Engineer: The target is a restriction endonuclease domain-containing protein from Pseudomonadota: MFQLEVKRWLMEYRFPPSDGWNLTVDVDAMERANGGRHTAGKKEVAAVAEAALRSAGAHIVAHPVHGRADMVATKPGAPTFVIEVEGDSSRQKEQAMYSALGQLILSMGSADENIKYLLAVPDSKEWERQLLKIPARVKLQLGLEALLVSERGIRLV

The starting minibinder, 92 residues long, is: SFIEELIRALSRKPDRAARRMVRLLRALLRVIRRRRAAKGSGERKRLDRELARIQREIRRIARSDPAIREVFAEFTKEMIEDLEQEFDRSAQ

Where do they meet?

Analyst: Binder helix 4 lies along the target helix spanning E94 to L106 and reaches target P135, V138 and Q141. Helix 3 faces target R68 and the acidic D26, D70 and E84. All structures and outcomes here are computed predictions for the interface, not measurements.

Engineer: We begin with K77→F/E84→S. Binder K77 pairs with target E94 and lies against Y98, while binder E84 touches P135. What happens?

Analyst: The design ranks far lower. F77 keeps the Y98 contact but cannot form the salt bridge, and S84 only grazes P135 and V138. The lost charge pair may matter, though the replacements arrive together.

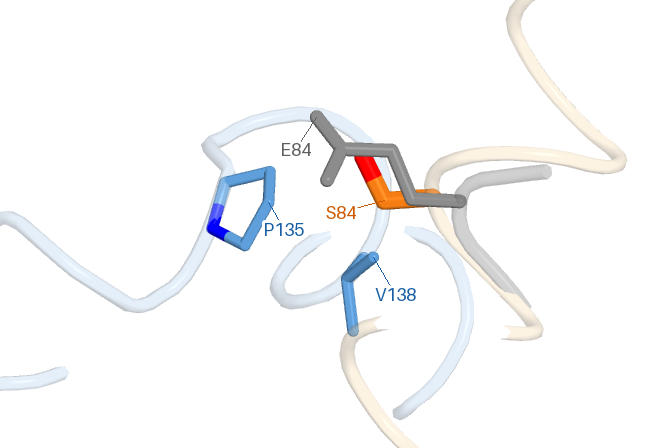
E84→S near target P135 and V138, with the old side chain gray, the new one orange and target residues blue. Dashes in these pictures mark polar contacts in a single prediction; some don't hold up in repeat predictions, and the text doesn't count them.

Engineer: What about I32→K/E84→A, again on the starting design? I32 has no lasting target contact, and E84 meets P135.

Analyst: This ranks higher and becomes the baseline. K32 hydrogen-bonds to the target backbone at L106 and M108, while A84 sits lightly by P135, R137 and V138. Lysine plausibly suits the exposed carbonyls at the end of the target helix.

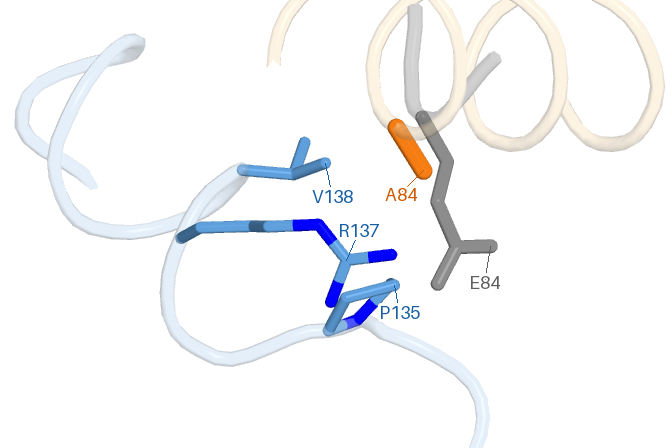
E84→A beside target P135, R137 and V138.

Engineer: Then K32→I/R35→K? K32 makes those backbone bonds, and binder R35 pairs with target D112.

Analyst: It is expected to hurt badly. I32 loses the bonds, and K35 merely brushes S110, leaving D112 despite keeping its charge. Two polar anchors go at once, which probably explains the drop.

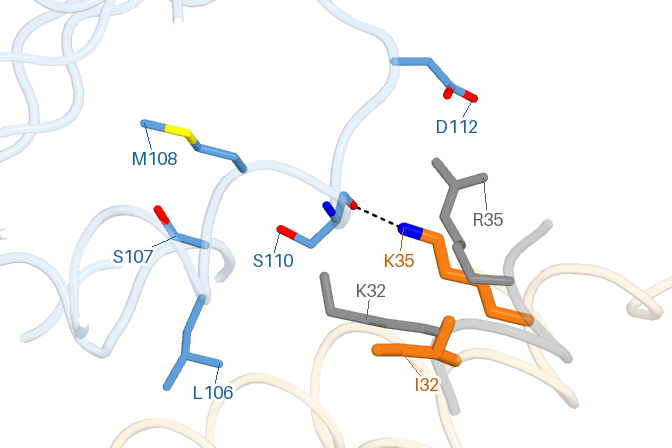
K32→I/R35→K near target L106, M108, S110 and D112.

Engineer: Consider Q55→M/I80→K. Q55 hydrogen-bonds to target R68 and the L106 backbone and touches S107; I80 rests against L101 and V138.

Analyst: The ranking hardly moves, so the baseline stays. M55 lies against L106 and S107, and K80 turns toward P135 and Y98, hydrogen-bonding to the latter. The gains and losses may cancel.

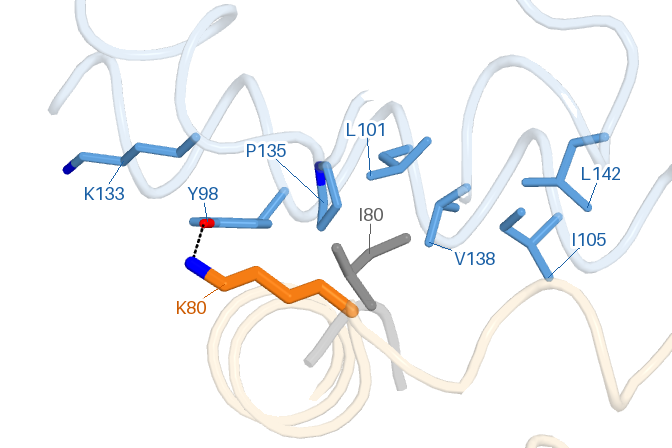
I80→K among target Y98, L101, P135 and V138.

Engineer: How does A73→V/T76→L/A84→Y fare? A73 touches target Q95 and Y98. T76 bonds to the Y98 backbone and sits against L101 and G102, and A84 skims P135, R137 and V138.

Analyst: It ranks much lower. The complex cannot be placed reliably, so there are no new contacts to read. All three side chains grow, suggesting crowding under helix 4, but none can be singled out.

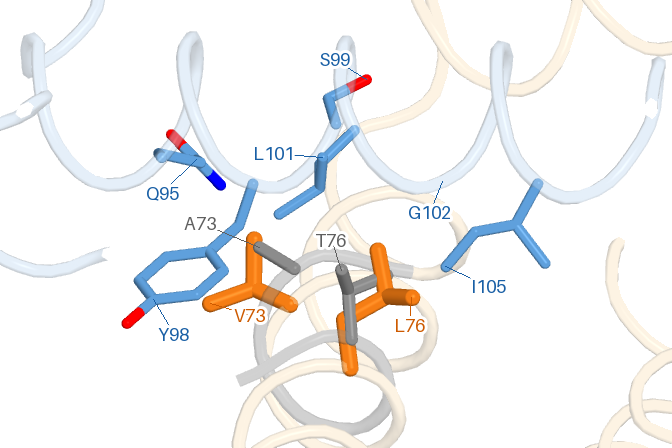
T76→L and A73→V by target Q95, Y98, L101 and G102.

Engineer: Next is Q55→L/M79→H. Q55 still bonds to target R68 and L106, and M79 leans on I105.

Analyst: The pair is expected to help, and both carry forward. L55 fits against R68, L106 and S107. H79 has no persistent contact, but binder L83 picks up I105. Leucine may suit the nonpolar surface offered by L106 and the stem of R68, although methionine, in a different pairing, brings no gain.

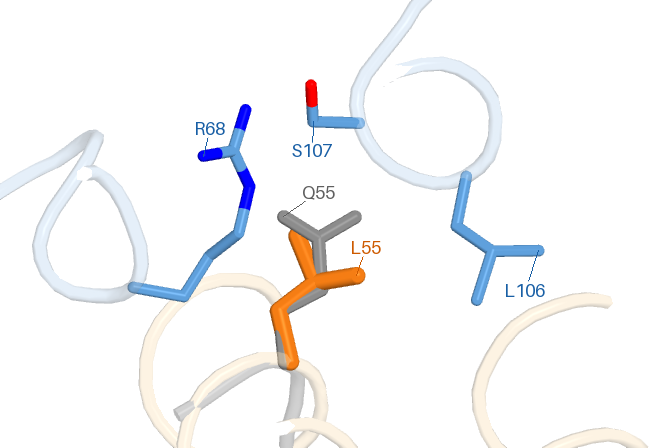
Q55→L beside target R68, L106 and S107.

Engineer: And D48→E/R59→Q/F87→W? D48 touches target V65, and F87 touches L142. R59 bonds to the R68 backbone and pairs with target D70 and E84.

Analyst: This step ranks lower. E48 only grazes V65, while W87 meets M108 as well as L142. Q59 keeps the backbone bond but loses both salt bridges, so a neutral residue facing that acidic pair is a likely cost.

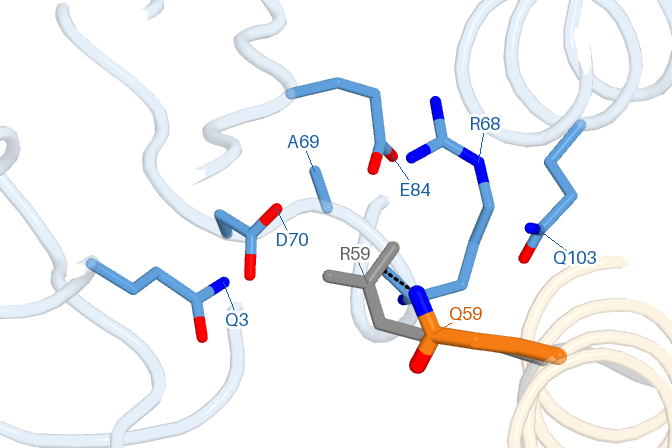
R59→Q near target R68, D70 and E84.

Engineer: What of R59→K/R69→F/F87→Y? R59 and F87 have the contacts just described, and binder R69 lies against target R91, positive beside positive.

Analyst: Together they rank higher, giving a new baseline. K59 retains the backbone bond and both salt bridges, though its charge is close to R68. F69 spreads over R91, Q95, A96 and S99, and Y87 moves to I105 and M108. Trading repulsion for an aromatic surface at 69 is a plausible benefit, but it is not isolated.

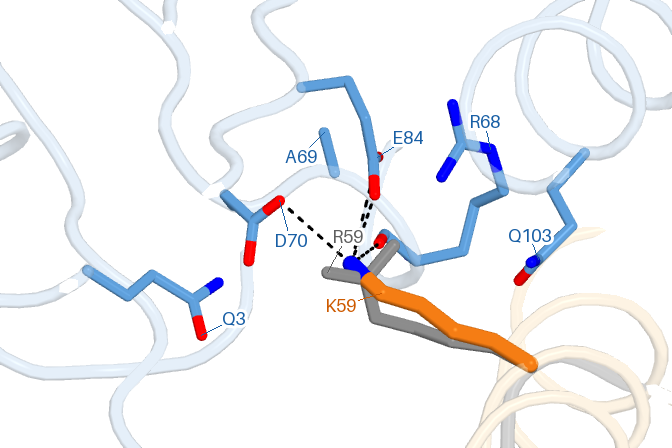
R59→K near target R68, D70 and E84.

Engineer: Take R35→E/D88→I. R35 pairs with target D112, and D88 hydrogen-bonds to Q141.

Analyst: That is expected to hurt. E35 makes no lasting contact, and binder R44 also loses its bridge to D112. I88 rests on R137 without the Q141 bond. An acid is probably a poor neighbor for D112, and the missing hydrogen bond may add to the cost.

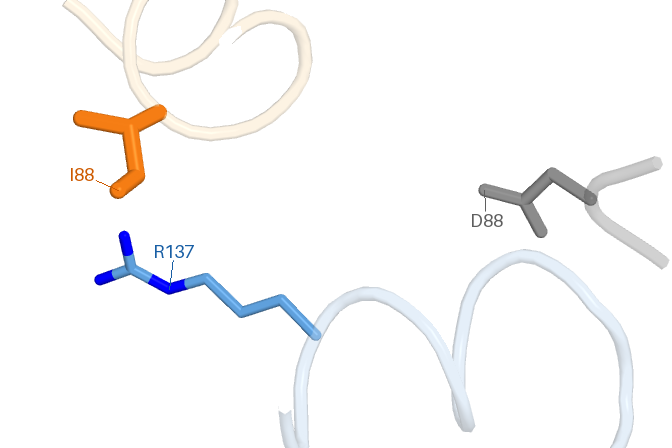
D88→I near target R137, with the old binder overlaid on the new pose.

Engineer: Now L28→F/K32→A/K59→F. L28 touches target L106, K32 bonds to the L106 and M108 backbone, and K59 pairs with target D70 and E84.

Analyst: The result ranks below the baseline. F28 scarcely reaches L106, and A32 loses contact. F59 lies against R68, Q103 and L106, but nonpolar contact apparently does not make up for the polar bonds of the two lysines.

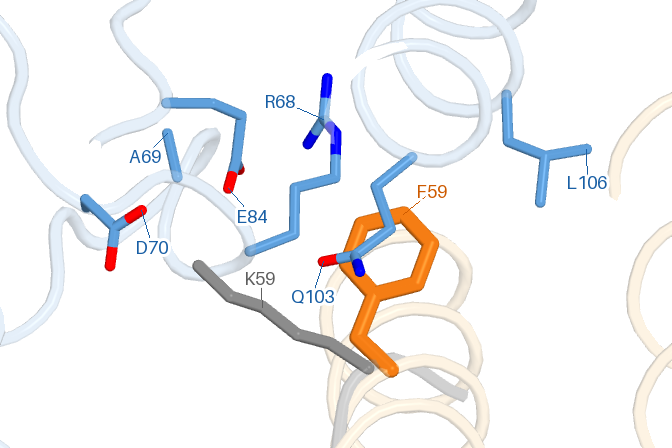
K59→F among target R68, D70, E84, Q103 and L106.

Engineer: Where does F72→L/R89→N land? F72 covers target S99, Q103 and L106. R89 touches Y117 and bonds to the backbone of I115, Q141 and L142.

Analyst: About level with the baseline. L72 sits against G102 and Q103, and N89 drops away from the target. The contacts do not explain why losing those bonds costs so little.

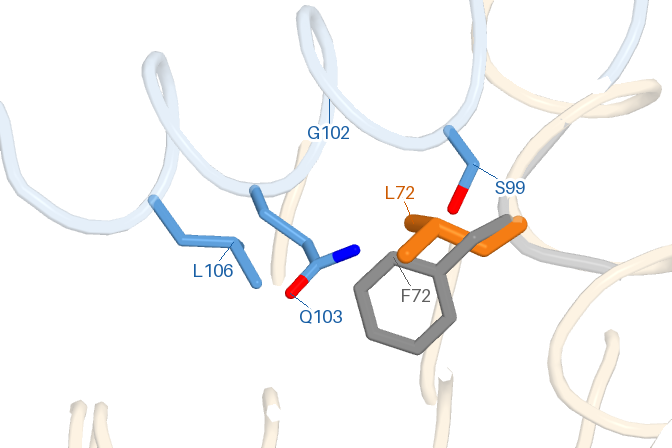
F72→L near target S99, G102, Q103 and L106.

Engineer: Does E70→R/Q85→A matter? Binder E70 just brushes target Q95, and Q85 just brushes Q141.

Analyst: It is expected to make little difference. R70 and A85 keep the same faint contacts, so both positions seem peripheral, even with a charge reversed.

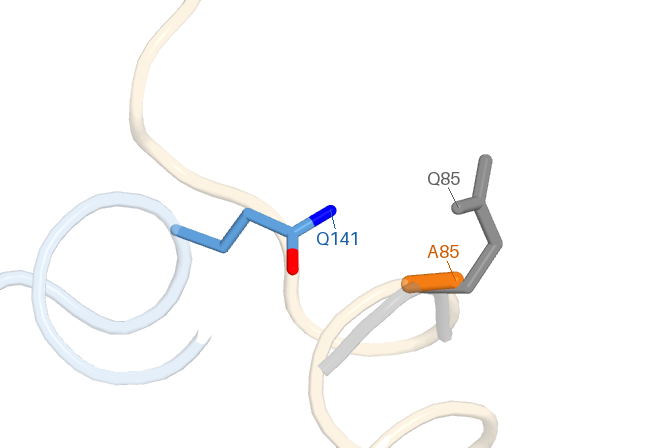
Q85→A beside target Q141.

Engineer: What follows from R44→K/R49→I? R44 forms a salt bridge with target D112, and R49 skims P64.

Analyst: The design ranks much the same. K44 preserves the bridge, and I49 remains at the fringe of P64. Either basic residue appears to serve at 44.

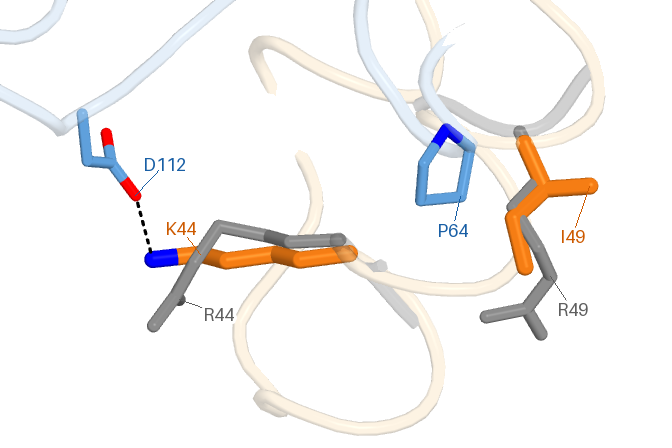
R44→K/R49→I near target D112 and P64.

Engineer: And R49→H/R56→S? R49 skims target P64, while R56 pairs with D26, bonds to the G67 backbone and touches R68.

Analyst: No clear change results. H49 grazes P64 and V65, and S56 keeps only the R68 contact. The D26 bridge looks dispensable, perhaps because an exposed charge pair competes with water.

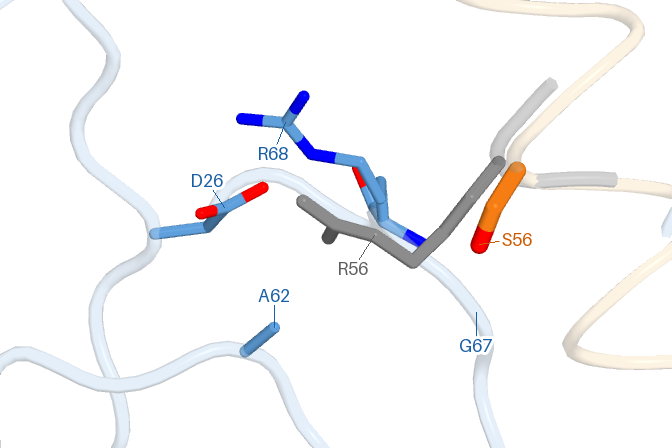
R56→S near target D26, G67 and R68.

Engineer: How about A52→D/R89→K? A52 touches target V65, and R89 has its backbone bonds to I115, Q141 and L142.

Analyst: It ranks about even, and neither replacement is kept. D52 nestles against V65, H66 and G67 and hydrogen-bonds to the G67 and R68 backbone, while K89 loses contact. A gain could be offsetting a loss, though the earlier step with N89 also changes little.

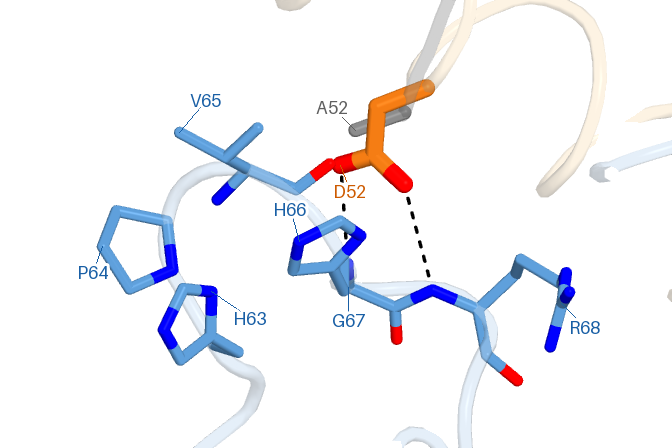
A52→D by target V65, H66, G67 and R68.

Engineer: Then F2→L/A52→D? F2 lies against target I105 and L106, and A52 against V65.

Analyst: This ranks higher, and both are kept. D52 makes the same loop bonds, this time with R89 in place, and L2 has no regular target contact. A carboxylate suits the loop's backbone NH groups, but a contribution from L2 cannot be excluded.

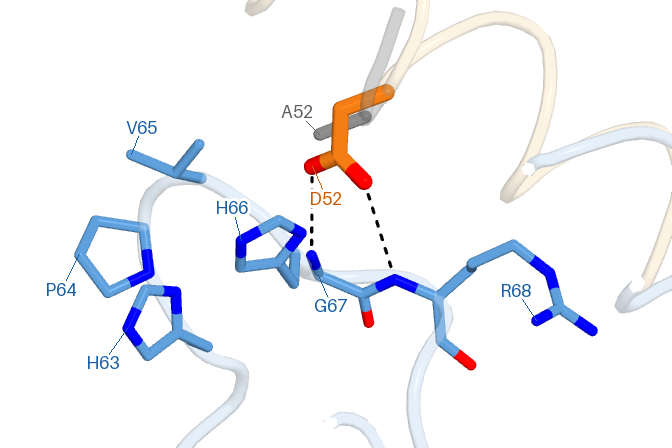
A52→D against the target loop from H63 to R68.

Engineer: Which design is best overall?

Analyst: That one, which ranks far higher than the start and has a confidently predicted interface. It carries F2→L/I32→K/A52→D/Q55→L/R59→K/R69→F/M79→H/E84→A/F87→Y and reads: SLIEELIRALSRKPDRAARRMVRLLRALLRVKRRRRAAKGSGERKRLDRELDRILREIKRIARSDPAIFEVFAEFTKEHIEDLAQEYDRSAQ

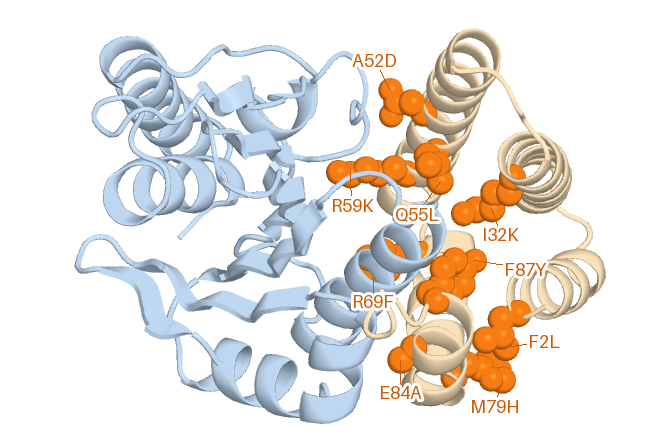
The final complex, with the target pale blue, the binder pale orange and side chains that differ from the start as orange spheres.

Engineer: So what does this target want from a binder?

Analyst: The predictions favor a close-fitting helix 4 surrounded by polar anchors, with the caution that every step changes several residues. On helix 4, they favor F69 by target R91 and Q95, compact residues at 73, 76 and 84, K77 facing target E94, and Y87 against target I105.

Elsewhere they favor binder K32 at the target's L106 and M108 backbone, R35 for target D112, and a positive charge at 59 for target D70 and E84. Binder D52 suits the target's G67 and R68 backbone, with L55 alongside, and binder D88 bonds to target Q141. Binder positions 49, 56, 70 and 85 appear tolerant.

They argue against enlarging 73, 76 and 84 together, placing an acid at 35, or giving up the lysines at 32, 59 and 77 for uncharged side chains.